Student: The target is the transcriptional regulatory protein AfsQ1, and the binder is an antibody Fv with a heavy and a light chain, each numbered straight through from its first residue.
Target sequence: MSEKKILFVDDEVQILQMLEEAFKLYDYKVLTAESAESALEILAKESIMVMFLDLKLPGMSGIDLCRQIRKKNQIAVIHALTGYSNFFGLLECRSAGFDDFFIKPVGLKALFKAAESAFEKIERWKVFEYDLA
Starting binder, the first template: VH: EVQLQESGPSLVKPSQTLSLTCSVTGDSDDFDIWSWIRKFPGNKLEYMGYIHDSGKTAYHPSLKSRISITRDTSKNQHYLQLSSVTTEDTATYYCANFFMIYWGEGTLVTVSA VL: DIVLTQSPATLSVTPGDSVSLSCRASQSIGYRLHWYQQKSHESPRLLIKYTDMRMSGIPSRFSGSGSGTDFTLSINSVETEDFGMYFCQQFTAGNSTFGGGTKLEIK

Computed backbone of the complex, before any changes:
């Protein structure tokens, strides 16, 4: 079974519920977390290779969360959601290991396209790893 | 911006099949779901069902035996068929996108002998 | 099916009054409650999605609140163009139902 799992991390519950409903209708398995700490608990139990992290979270930031994830997972596609765009913020996102960023408010269609591309990338990496073996 | 337009007959006899077309124009995307909603006399709204671009459908349980929603992606149209209609199916029928941001103008269908 | 019960069925008010419209769900739907306005001879118009997310172009006098089973649409200082029908809607797991509506009318 090639179930496509996505993790959304955002402290605004209304946004998480919107994303969950929208993405479930497109046959994604959606997991949601309201904090970085909750996200890490989920990641300890689930293999998730596509993630969207809000940068502004209570406690540990989305930047710090991405750094924690990258300590164990260099292949996952991790996208940033940010309410603010500037050069310093972009450099910090790249340094933390984000694959791309989206400035809020972001349309669902852009997120669907990003998710589709992310899973295509993950699938290519699996084939590449298999071919090397 | 997306625009939707319903078309079809305004009068249908009992026991016949009600058939409507929704034409979608404007800046639509591959990631959409197309819905049918109807409004009865007395202002009651009923969500009838939807069709996903992949062909997946879901229908209101009370309509499941009588409803069919289909789509022609090449024409950017989707269709409602409701079989075995009665006078209780008299309503204004709307098509809408998934989040119901864009609605058609609606078309009144009267079912009478 | 999740039943949405709107109250009151009719609100008669004078322009300038502030009003609250209630929608109650038969089971918890989190924040998955949406509000529509329908004026005479028009199609429904989405005002607020997911409890409190006001749609672009909707005046700030409209606001939403609530969670779980109890939801409220508030209109501060009703204007003459606000009279009409108001519906709540839930959309959970691809299943959608509407409330019975509240008619906002001039006193």
């Amino acid at each position: 079974m090639s179930e496509k799992k996505i993790l959304f991390v955002d402290d605004e519950v209304q946004i998480l519920q919107m994303l969950e409903e929208a993405f479930k209708l497109y046959d994604y398995k959606v997991l949601t977390a309201e904090s970085a700490e909750s996200a890490l608990e989920i990641l300890a139990k689930e293999s998730i290779m596509v993630m969207f992290l809000d940068l502004k979270l209570p406690g540990m930031s989305g930047i710090d969360l991405c750094r924690q994830i990258r300590k164990k997972n260099q292949i996952a596609v991790i996208h940033a959601l940010t309410g603010y765009s500037n050069f310093f913020g972009l450099l910090e996102c790249r340094s933390a290991g984000f694959d791309d960023f989206f400035i809020k408010p972001v349309g669902l269609k852009a997120l669907f396209k990003a998710a589709e591309s992310a899973f295509e990338k993950i699938e290519r990496w699996k084939v590449f790893e298999y071919d090397l073996a | 911006e997306v625009q939707l337009q319903e078309s079809g007959p305004s009068l249908v006899k009992p026991s016949q099949t009600l058939s409507l077309t929704c034409s979608v124009t404007g800046d639509s995307d591959d990631f959409d779901i197309w819905s049918w909603i109807r409004k009865f006399p007395g202002n009651k709204l009923e969500y009838m069902g939807y069709i996903h671009d992949s062909g997946k459908t879901a229908y209101h349980p009370s309509l499941k035996s009588r409803i069919s929603i289909t789509r022609d992606t090449s024409k950017n149209q989707h269709y409602l068929q409701l079989s075995s209609v009665t006078t209780e199916d008299t309503a204004t029928y709307y098509c809408a996108n998934f989040f119901m941001i864009y609605w058609g103008e609606g078309t009144l269908v009267t079912v009478s002998a | 099916d999740i039943v949405l019960t709107q109250s009151p069925a009719t609100l008669s008010v004078t322009p300038g009054d502030s009003v609250s419209l209630s929608c109650r769900a038969s089971q918890s739907i989190g924040y998955r409650l949406h509000w529509y306005q329908q004026k005479s001879h028009e199609s429904p118009r989405l005002l607020i999605k997911y409890t409190d997310m006001r749609m672009s172009g909707i005046p700030s006098r409209f606001s939403g609140s609530g969670s779980g089973t109890d939801f409220t649409l508030s209109i501060n200082s009703v204007e003459t163009e606000d009279f009409g029908m108001y519906f709540c809607q839930q959309f959970t797991a691809g299943n959608s139902t509407f409330g019975g509506g509240t008619k906002l009318e001039i006193k």

Tutor: Every structure and every binding outcome we discuss comes from computed prediction; nothing here has been measured.

Student: The first variant makes three light-chain edits: Y31->D in CDR-L1, Y50->F in CDR-L2 and F91->G in CDR-L3. In the template, Y31 packs against target V13, Q14 and Q17 and makes a backbone hydrogen bond to Q17. Y50 rests on Q17 and M18, and F91 on L25. Would these edits likely compromise the binder's hold on the target?

Tutor: Yes, severely, according to the prediction. The template stays as it is. The model finds no reliable placement for the variant, so there are no new contacts to read. One plausible factor is that aspartate and glycine both give up aromatic surface that had been resting on the target, but the three edits can't be separated.

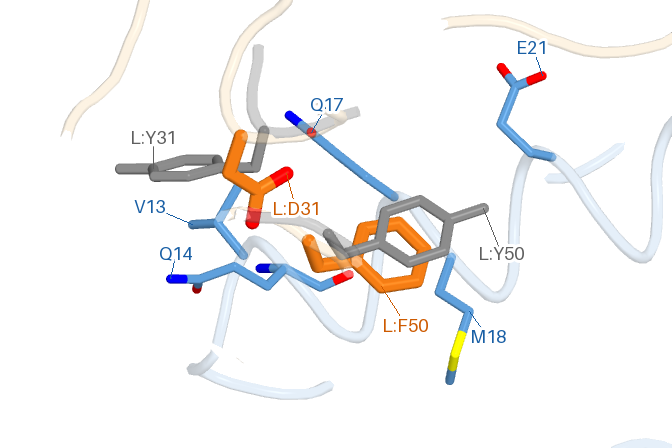
Light Y31->D and Y50->F beside target V13, Q14, Q17, M18 and E21, with the old side chains gray, the new ones orange and the target's residues blue. Throughout, dashed lines are the polar contacts of just the one model drawn; the discussion ignores those that don't recur across predictions.

Student: Next, from the same template: heavy F31->L in CDR-H1, heavy H52->N in CDR-H2 and light F91->S in CDR-L3. F31 packs on target Y26, F112, K113 and E116, and its backbone hydrogen-bonds to Y26. H52 hydrogen-bonds to the backbone of L25 and packs on Y26, while light F91 sits on L25. How does this variant compare with the template?

Tutor: It is predicted to bind about equally well, so the template is kept. L31 shifts its packing to A22, L108 and F112. N52 keeps both of H52's contacts, and light S91 trades the packing on L25 for a hydrogen bond to E21. Probably the new contacts roughly offset the lost ones.

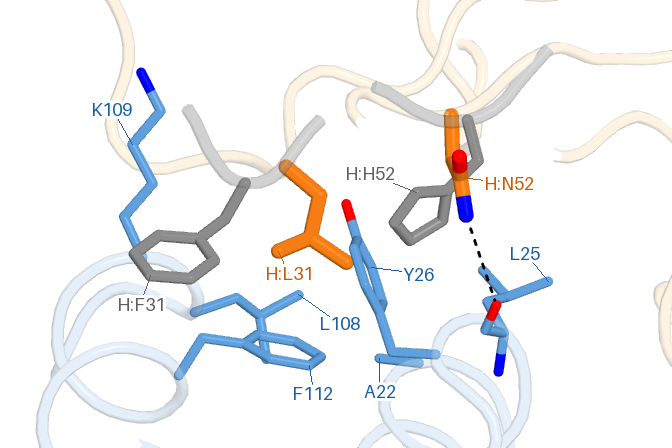
Heavy F31->L and H52->N, with target A22, L25, Y26, L108, K109 and F112.

Student: Now heavy F31->Y, together with light K49->I in the framework and light G94->W in CDR-L3. F31 has the contacts we just listed. K49 only grazes target M18, and G94 only grazes E21 and L25. Would the complex be more or less stable?

Tutor: Much less stable, by prediction, and the template doesn't change. Again the variant has no dependable modelled pose, so the contacts can't say which edit matters. Tyrosine differs from phenylalanine by one hydroxyl, while tryptophan in place of glycine is a far larger change, but that comparison alone doesn't assign blame.

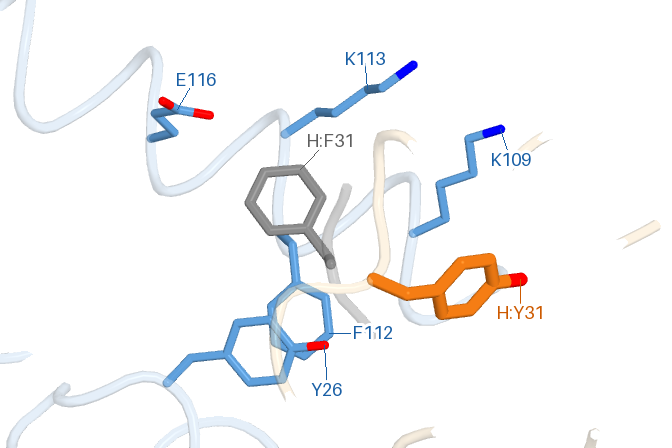
Heavy F31->Y near target Y26, K109, F112, K113 and E116.

Student: The next variant stays in CDR-H3: heavy F98->Y and heavy I101->V. F98 packs on target A22 and L25; I101 has no lasting contact with the target. How would you characterise the effect on binding?

Tutor: Strongly unfavourable, as predicted, so neither edit is carried forward. The pose is too uncertain to interpret, and the template's contacts don't explain so large a drop from two conservative edits.

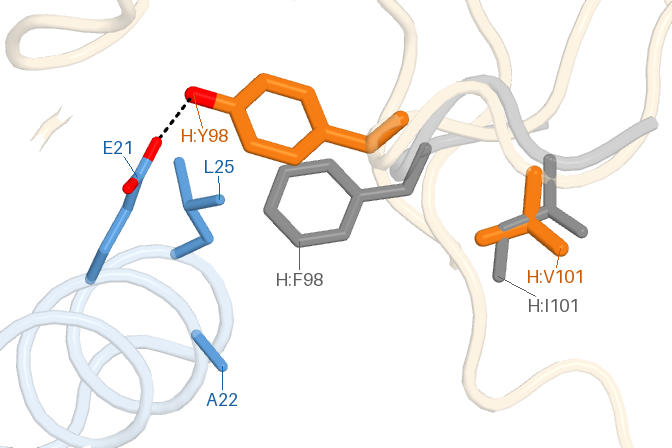
Heavy F98->Y and I101->V, with target E21, A22 and L25.

Student: F98->Y comes up again, this time with heavy D30->L in CDR-H1 and light D52->S in CDR-L2. D30 has no steady contact with the target, and light D52 hydrogen-bonds to Q14. Is this variant a poorer binder than the template?

Tutor: No, it is predicted to be a better one, and it becomes the new template. Y98 still packs on L25 and now hydrogen-bonds to E21. L30 just grazes K109, S52 just grazes Q14, and heavy D53 gains a hydrogen bond and packing on Y26. There are losses too: heavy K56's salt bridge with D27 and light R32's with E21. Tyrosine's hydroxyl probably helps beside the polar E21, though the gain belongs to the set of three.

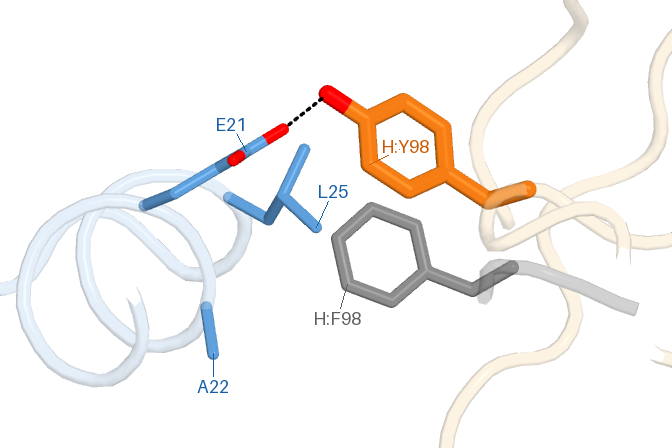
Heavy F98->Y beside target E21, A22 and L25.

Student: On this new template, the edits are heavy D32->G in CDR-H1, light Y31->R in CDR-L1 and light S52->K in CDR-L2. D32 lightly touches target Y26, and S52 lightly touches Q14. Light Y31 still packs on V13, Q14 and Q17, with its backbone bond to Q17. Is the hold likely to be compromised?

Tutor: Yes, badly, in the model's estimate; the template stands. R31 keeps only faint contact with V13 and Q17, K52 does no more than S52 did, and the neighbouring light R32 loses its salt bridge with E20. G32 does gain a backbone hydrogen bond to Y26. A likely reason is that arginine's charge finds no acidic partner where tyrosine's ring had packed.

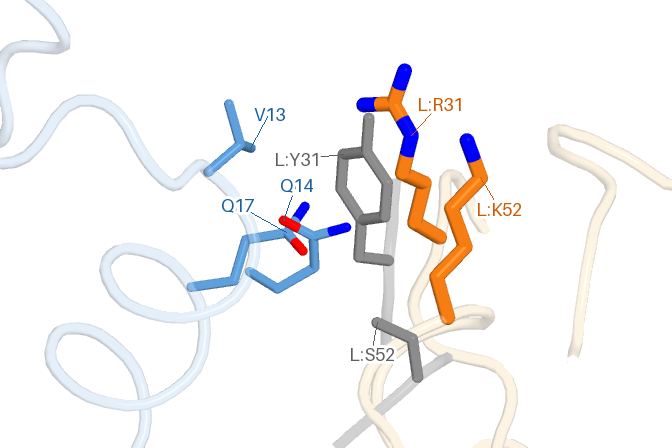
Light Y31->R and S52->K around target V13, Q14 and Q17.

Student: Next come heavy I33->V in CDR-H1, heavy H52->N and light F91->S. I33 packs on target L25 and Y26. H52 hydrogen-bonds to the backbone of L25 and packs on L25 and Y26, and light F91 now only brushes E21. How does the variant compare with the template?

Tutor: It is predicted to bind better, so all three edits are carried forward. V33 keeps both of I33's contacts, N52 keeps the hydrogen bond and the packing on Y26, and light S91 hydrogen-bonds to E21. Heavy K56 also gains a hydrogen bond to the backbone of L25. Serine probably suits the spot beside charged E21 better than phenylalanine, but no variant tests it alone.

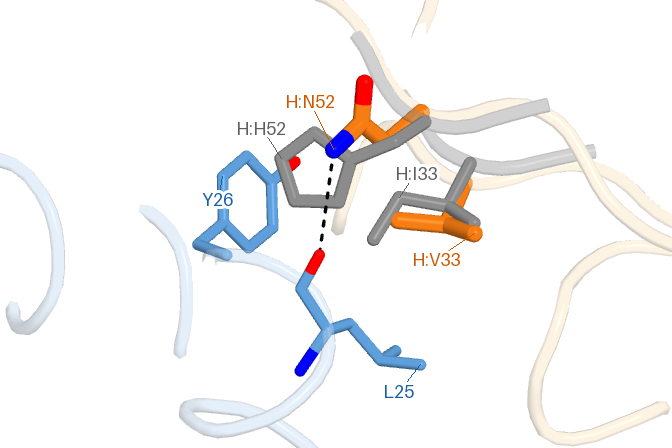
Heavy I33->V and H52->N against target L25 and Y26.

Student: From that template: heavy L30->F, heavy N52->D and light S91->N. L30 grazes target K109, N52 has the contacts you just gave, and S91 bonds to E21. More stable or less?

Tutor: Much less stable, the prediction says, so the template is retained. F30 now packs on L108 and N91 keeps the bond to E21, but D52 only skims Y26 and no longer bonds to the backbone of L25. Heavy Y98 loses its bond to E21 as well. Exchanging a neutral amide for a negative charge at position 52 may be part of the trouble.

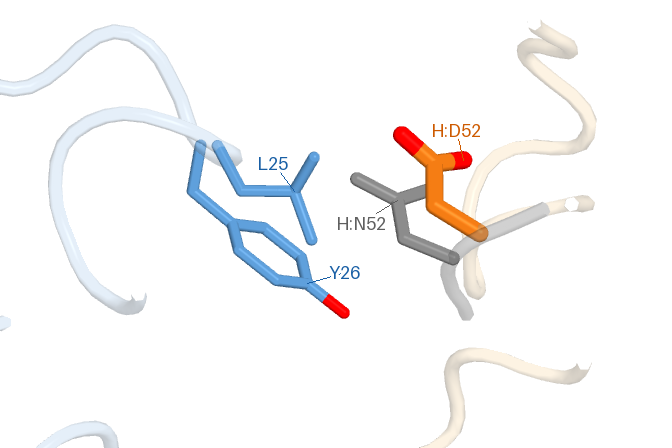
Heavy N52->D next to target L25 and Y26.

Student: This variant has heavy V33->A, light Y31->S and light S91->G. V33 packs on target L25 and Y26, light Y31 on V13, Q14 and Q17, and S91 bonds to E21. What is the effect on binding?

Tutor: Unfavourable: binding is predicted to suffer, and the template is unchanged. A33 and G91 have no steady contact with the target, and S31 keeps only a hydrogen bond to Q17. Heavy D27 gains a salt bridge with K109, evidently not enough to compensate. All three replacements are smaller, so lost contact surface is the likely cause.

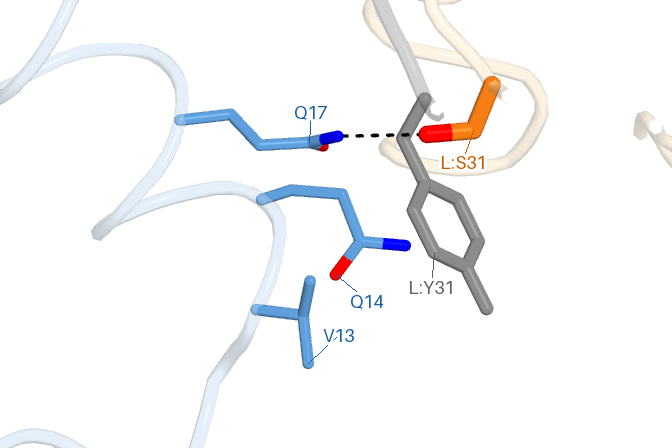
Light Y31->S, with target V13, Q14 and Q17.

Student: Now three heavy edits: F31->W and V33->L in CDR-H1, and F99->Y in CDR-H3. In this template F31 packs on target A22, L25, Y26, L108 and F112, V33 on L25 and Y26, and F99 on M18, A22 and L108. Is the variant a poorer binder?

Tutor: Yes, a much poorer one by prediction, and the template remains. W31 packs on Y26, K109 and F112, and L33 stays on L25, but Y99 barely reaches E21, A22 and L25. Tyrosine's added hydroxyl may fit poorly among the nonpolar side chains that F99 had packed on, though the other two edits could contribute.

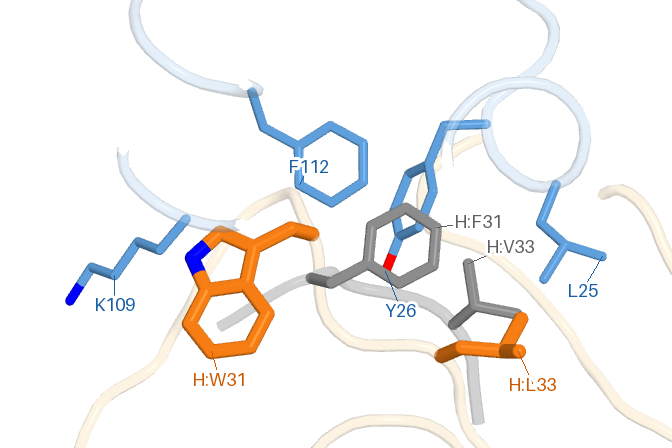
Heavy F31->W and V33->L near target L25, Y26, K109 and F112.

Student: Next, heavy S54->Y in CDR-H2 and heavy Y98->F in CDR-H3. S54 has no steady contact with the target; Y98 hydrogen-bonds to E21 and packs on E21 and L25. Does this likely weaken the hold?

Tutor: Likely yes, in the prediction, so the template keeps S54 and Y98. Y54 does pack on Y26, and light R32 gains a salt bridge with E21. But F98 has no hydroxyl, so its bond to E21 is gone and only the packing on L25 is left. That loss is a reasonable suspect.

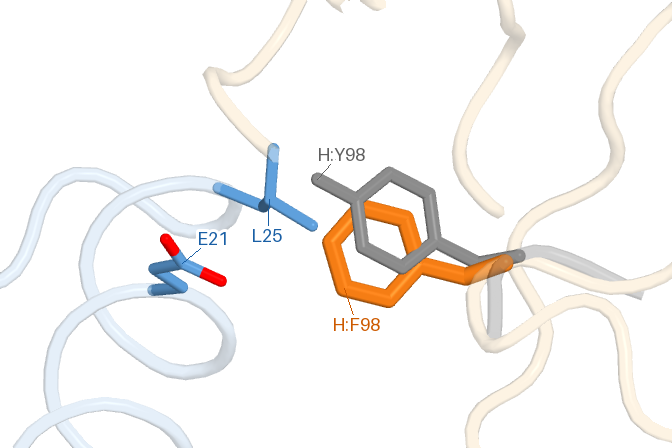
Heavy Y98->F facing target E21 and L25.

Student: Staying with the heavy chain: F31->L and S54->N. F31 packs on target A22, L25, Y26, L108 and F112, and S54 still has no steady contact. How does this variant compare with the template?

Tutor: It is predicted to bind better, and it becomes the new template. L31 packs on L108 and F112 only, and N54 just touches Y26. On a simple tally that is less contact, so the contacts don't explain the gain.

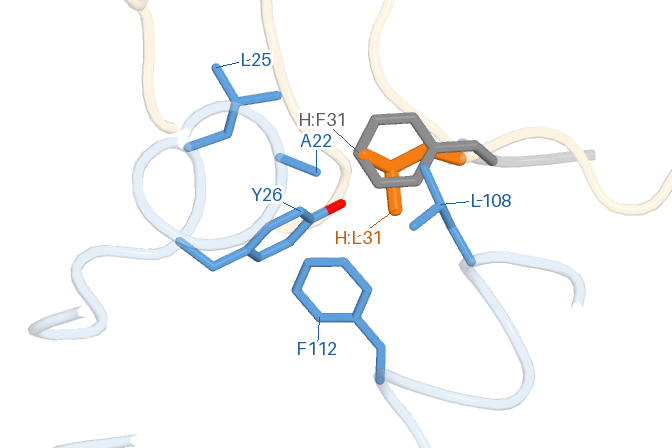
Heavy F31->L among target A22, L25, Y26, L108 and F112.

Student: On this template, three light edits: G30->D and Y31->L in CDR-L1, and G94->L in CDR-L3. G30 grazes target Q17, Y31 has its usual packing on V13, Q14 and Q17 plus the backbone bond, and G94 has no steady contact. More stable or less?

Tutor: About equally stable, as modelled, so the template is kept. L31 still packs on V13 and Q14 and keeps the backbone hydrogen bond to Q17, while D30 and L94 touch no more than the glycines did. Leucine is nonpolar and fairly large, which probably lets it stand in for tyrosine.

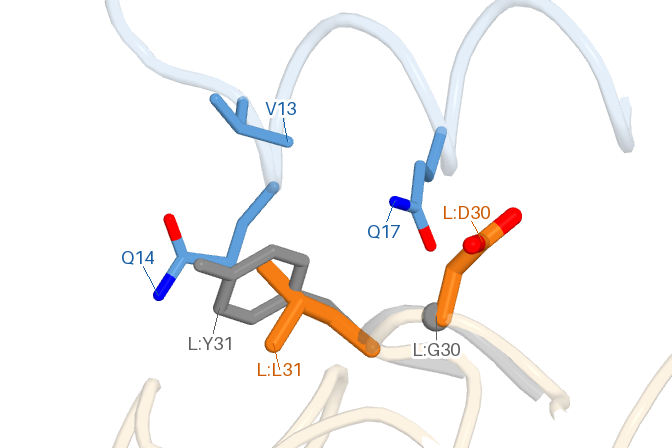
Light G30->D and Y31->L by target V13, Q14 and Q17.

Student: Then heavy L30->Y with light Y31->N. L30 grazes target K109, and Y31 is as before. How would you characterise this one?

Tutor: Unfavourable: weaker binding is predicted, and the template stays. Y30 only grazes L108 and K109. N31 keeps a hydrogen bond to Q17 but loses the packing on V13, Q14 and Q17. Asparagine is small and polar, so it probably can't replace tyrosine's packing.

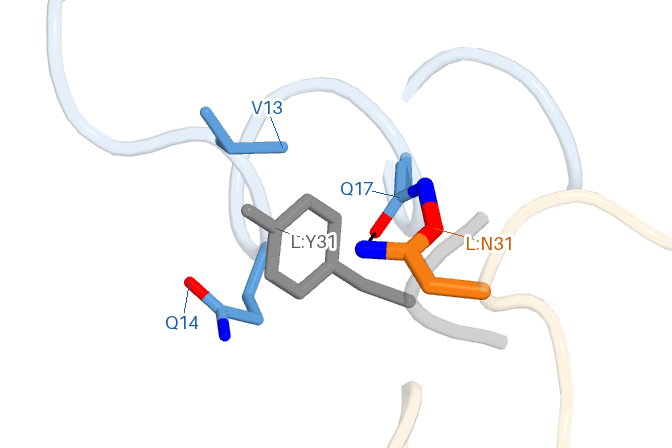
Light Y31->N beside target V13, Q14 and Q17.

Student: And heavy S28->D and L31->S in CDR-H1, with light Y50->R in CDR-L2? S28 grazes target K109, L31 packs on L108 and F112, and light Y50 packs on Q14, Q17 and M18 and hydrogen-bonds to E21. Is this a poorer binder?

Tutor: Yes, far poorer by prediction, and the template is unchanged. D28 gains a backbone hydrogen bond to K109, but S31 only skims K109 and F112, and R50 loses its contacts with Q17 and E21. Small, polar serine probably can't replace leucine's nonpolar packing, though the arginine may matter as much.

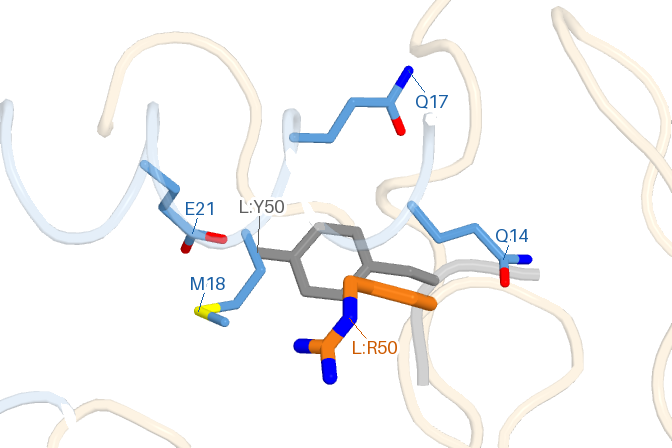
Light Y50->R with target Q14, Q17, M18 and E21.

Student: So which design ends up as the best?

Tutor: The template from the heavy F31->L and S54->N variant, predicted to bind far better than the starting binder.
Final binder: VH: EVQLQESGPSLVKPSQTLSLTCSVTGDSDLLDVWSWIRKFPGNKLEYMGYINDNGKTAYHPSLKSRISITRDTSKNQHYLQLSSVTTEDTATYYCANYFMIYWGEGTLVTVSA VL: DIVLTQSPATLSVTPGDSVSLSCRASQSIGYRLHWYQQKSHESPRLLIKYTSMRMSGIPSRFSGSGSGTDFTLSINSVETEDFGMYFCQQSTAGNSTFGGGTKLEIK

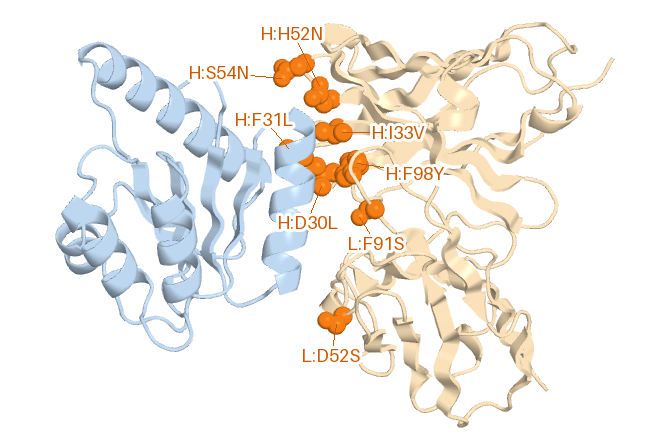
The whole final complex, target pale blue and binder pale orange, with the side chains that differ from the start as orange spheres.

Student: What does this target want from a binder, then?

Tutor: The predictions favor a nonpolar core with polar contacts around it. On the heavy chain, position 31 wants a nonpolar side chain against L108 and F112: leucine does well, while serine, tyrosine and tryptophan appear only in losing sets. Valine suits 33, packing on L25 and Y26, and phenylalanine suits 99, against M18, A22 and L108. N52 bonds to the backbone of L25, and aspartate there came with a large loss. Y98 serves both L25 and E21, though it also appeared in one losing pair. K56 pairs with D27.

On the light chain, position 31 wants a large side chain that can pack on V13, Q14 and Q17. Tyrosine or leucine fits; aspartate, arginine, serine and asparagine all sat in losing variants. Y50 packs on Q14, Q17 and M18 and bonds to E21, R32 pairs with E20, and S91 bonds to E21.

What to avoid, then, is charge or small polar groups where the packing is nonpolar, and trimming several contacts at once. Most edits were tried in groups, so treat these as leanings, not rules.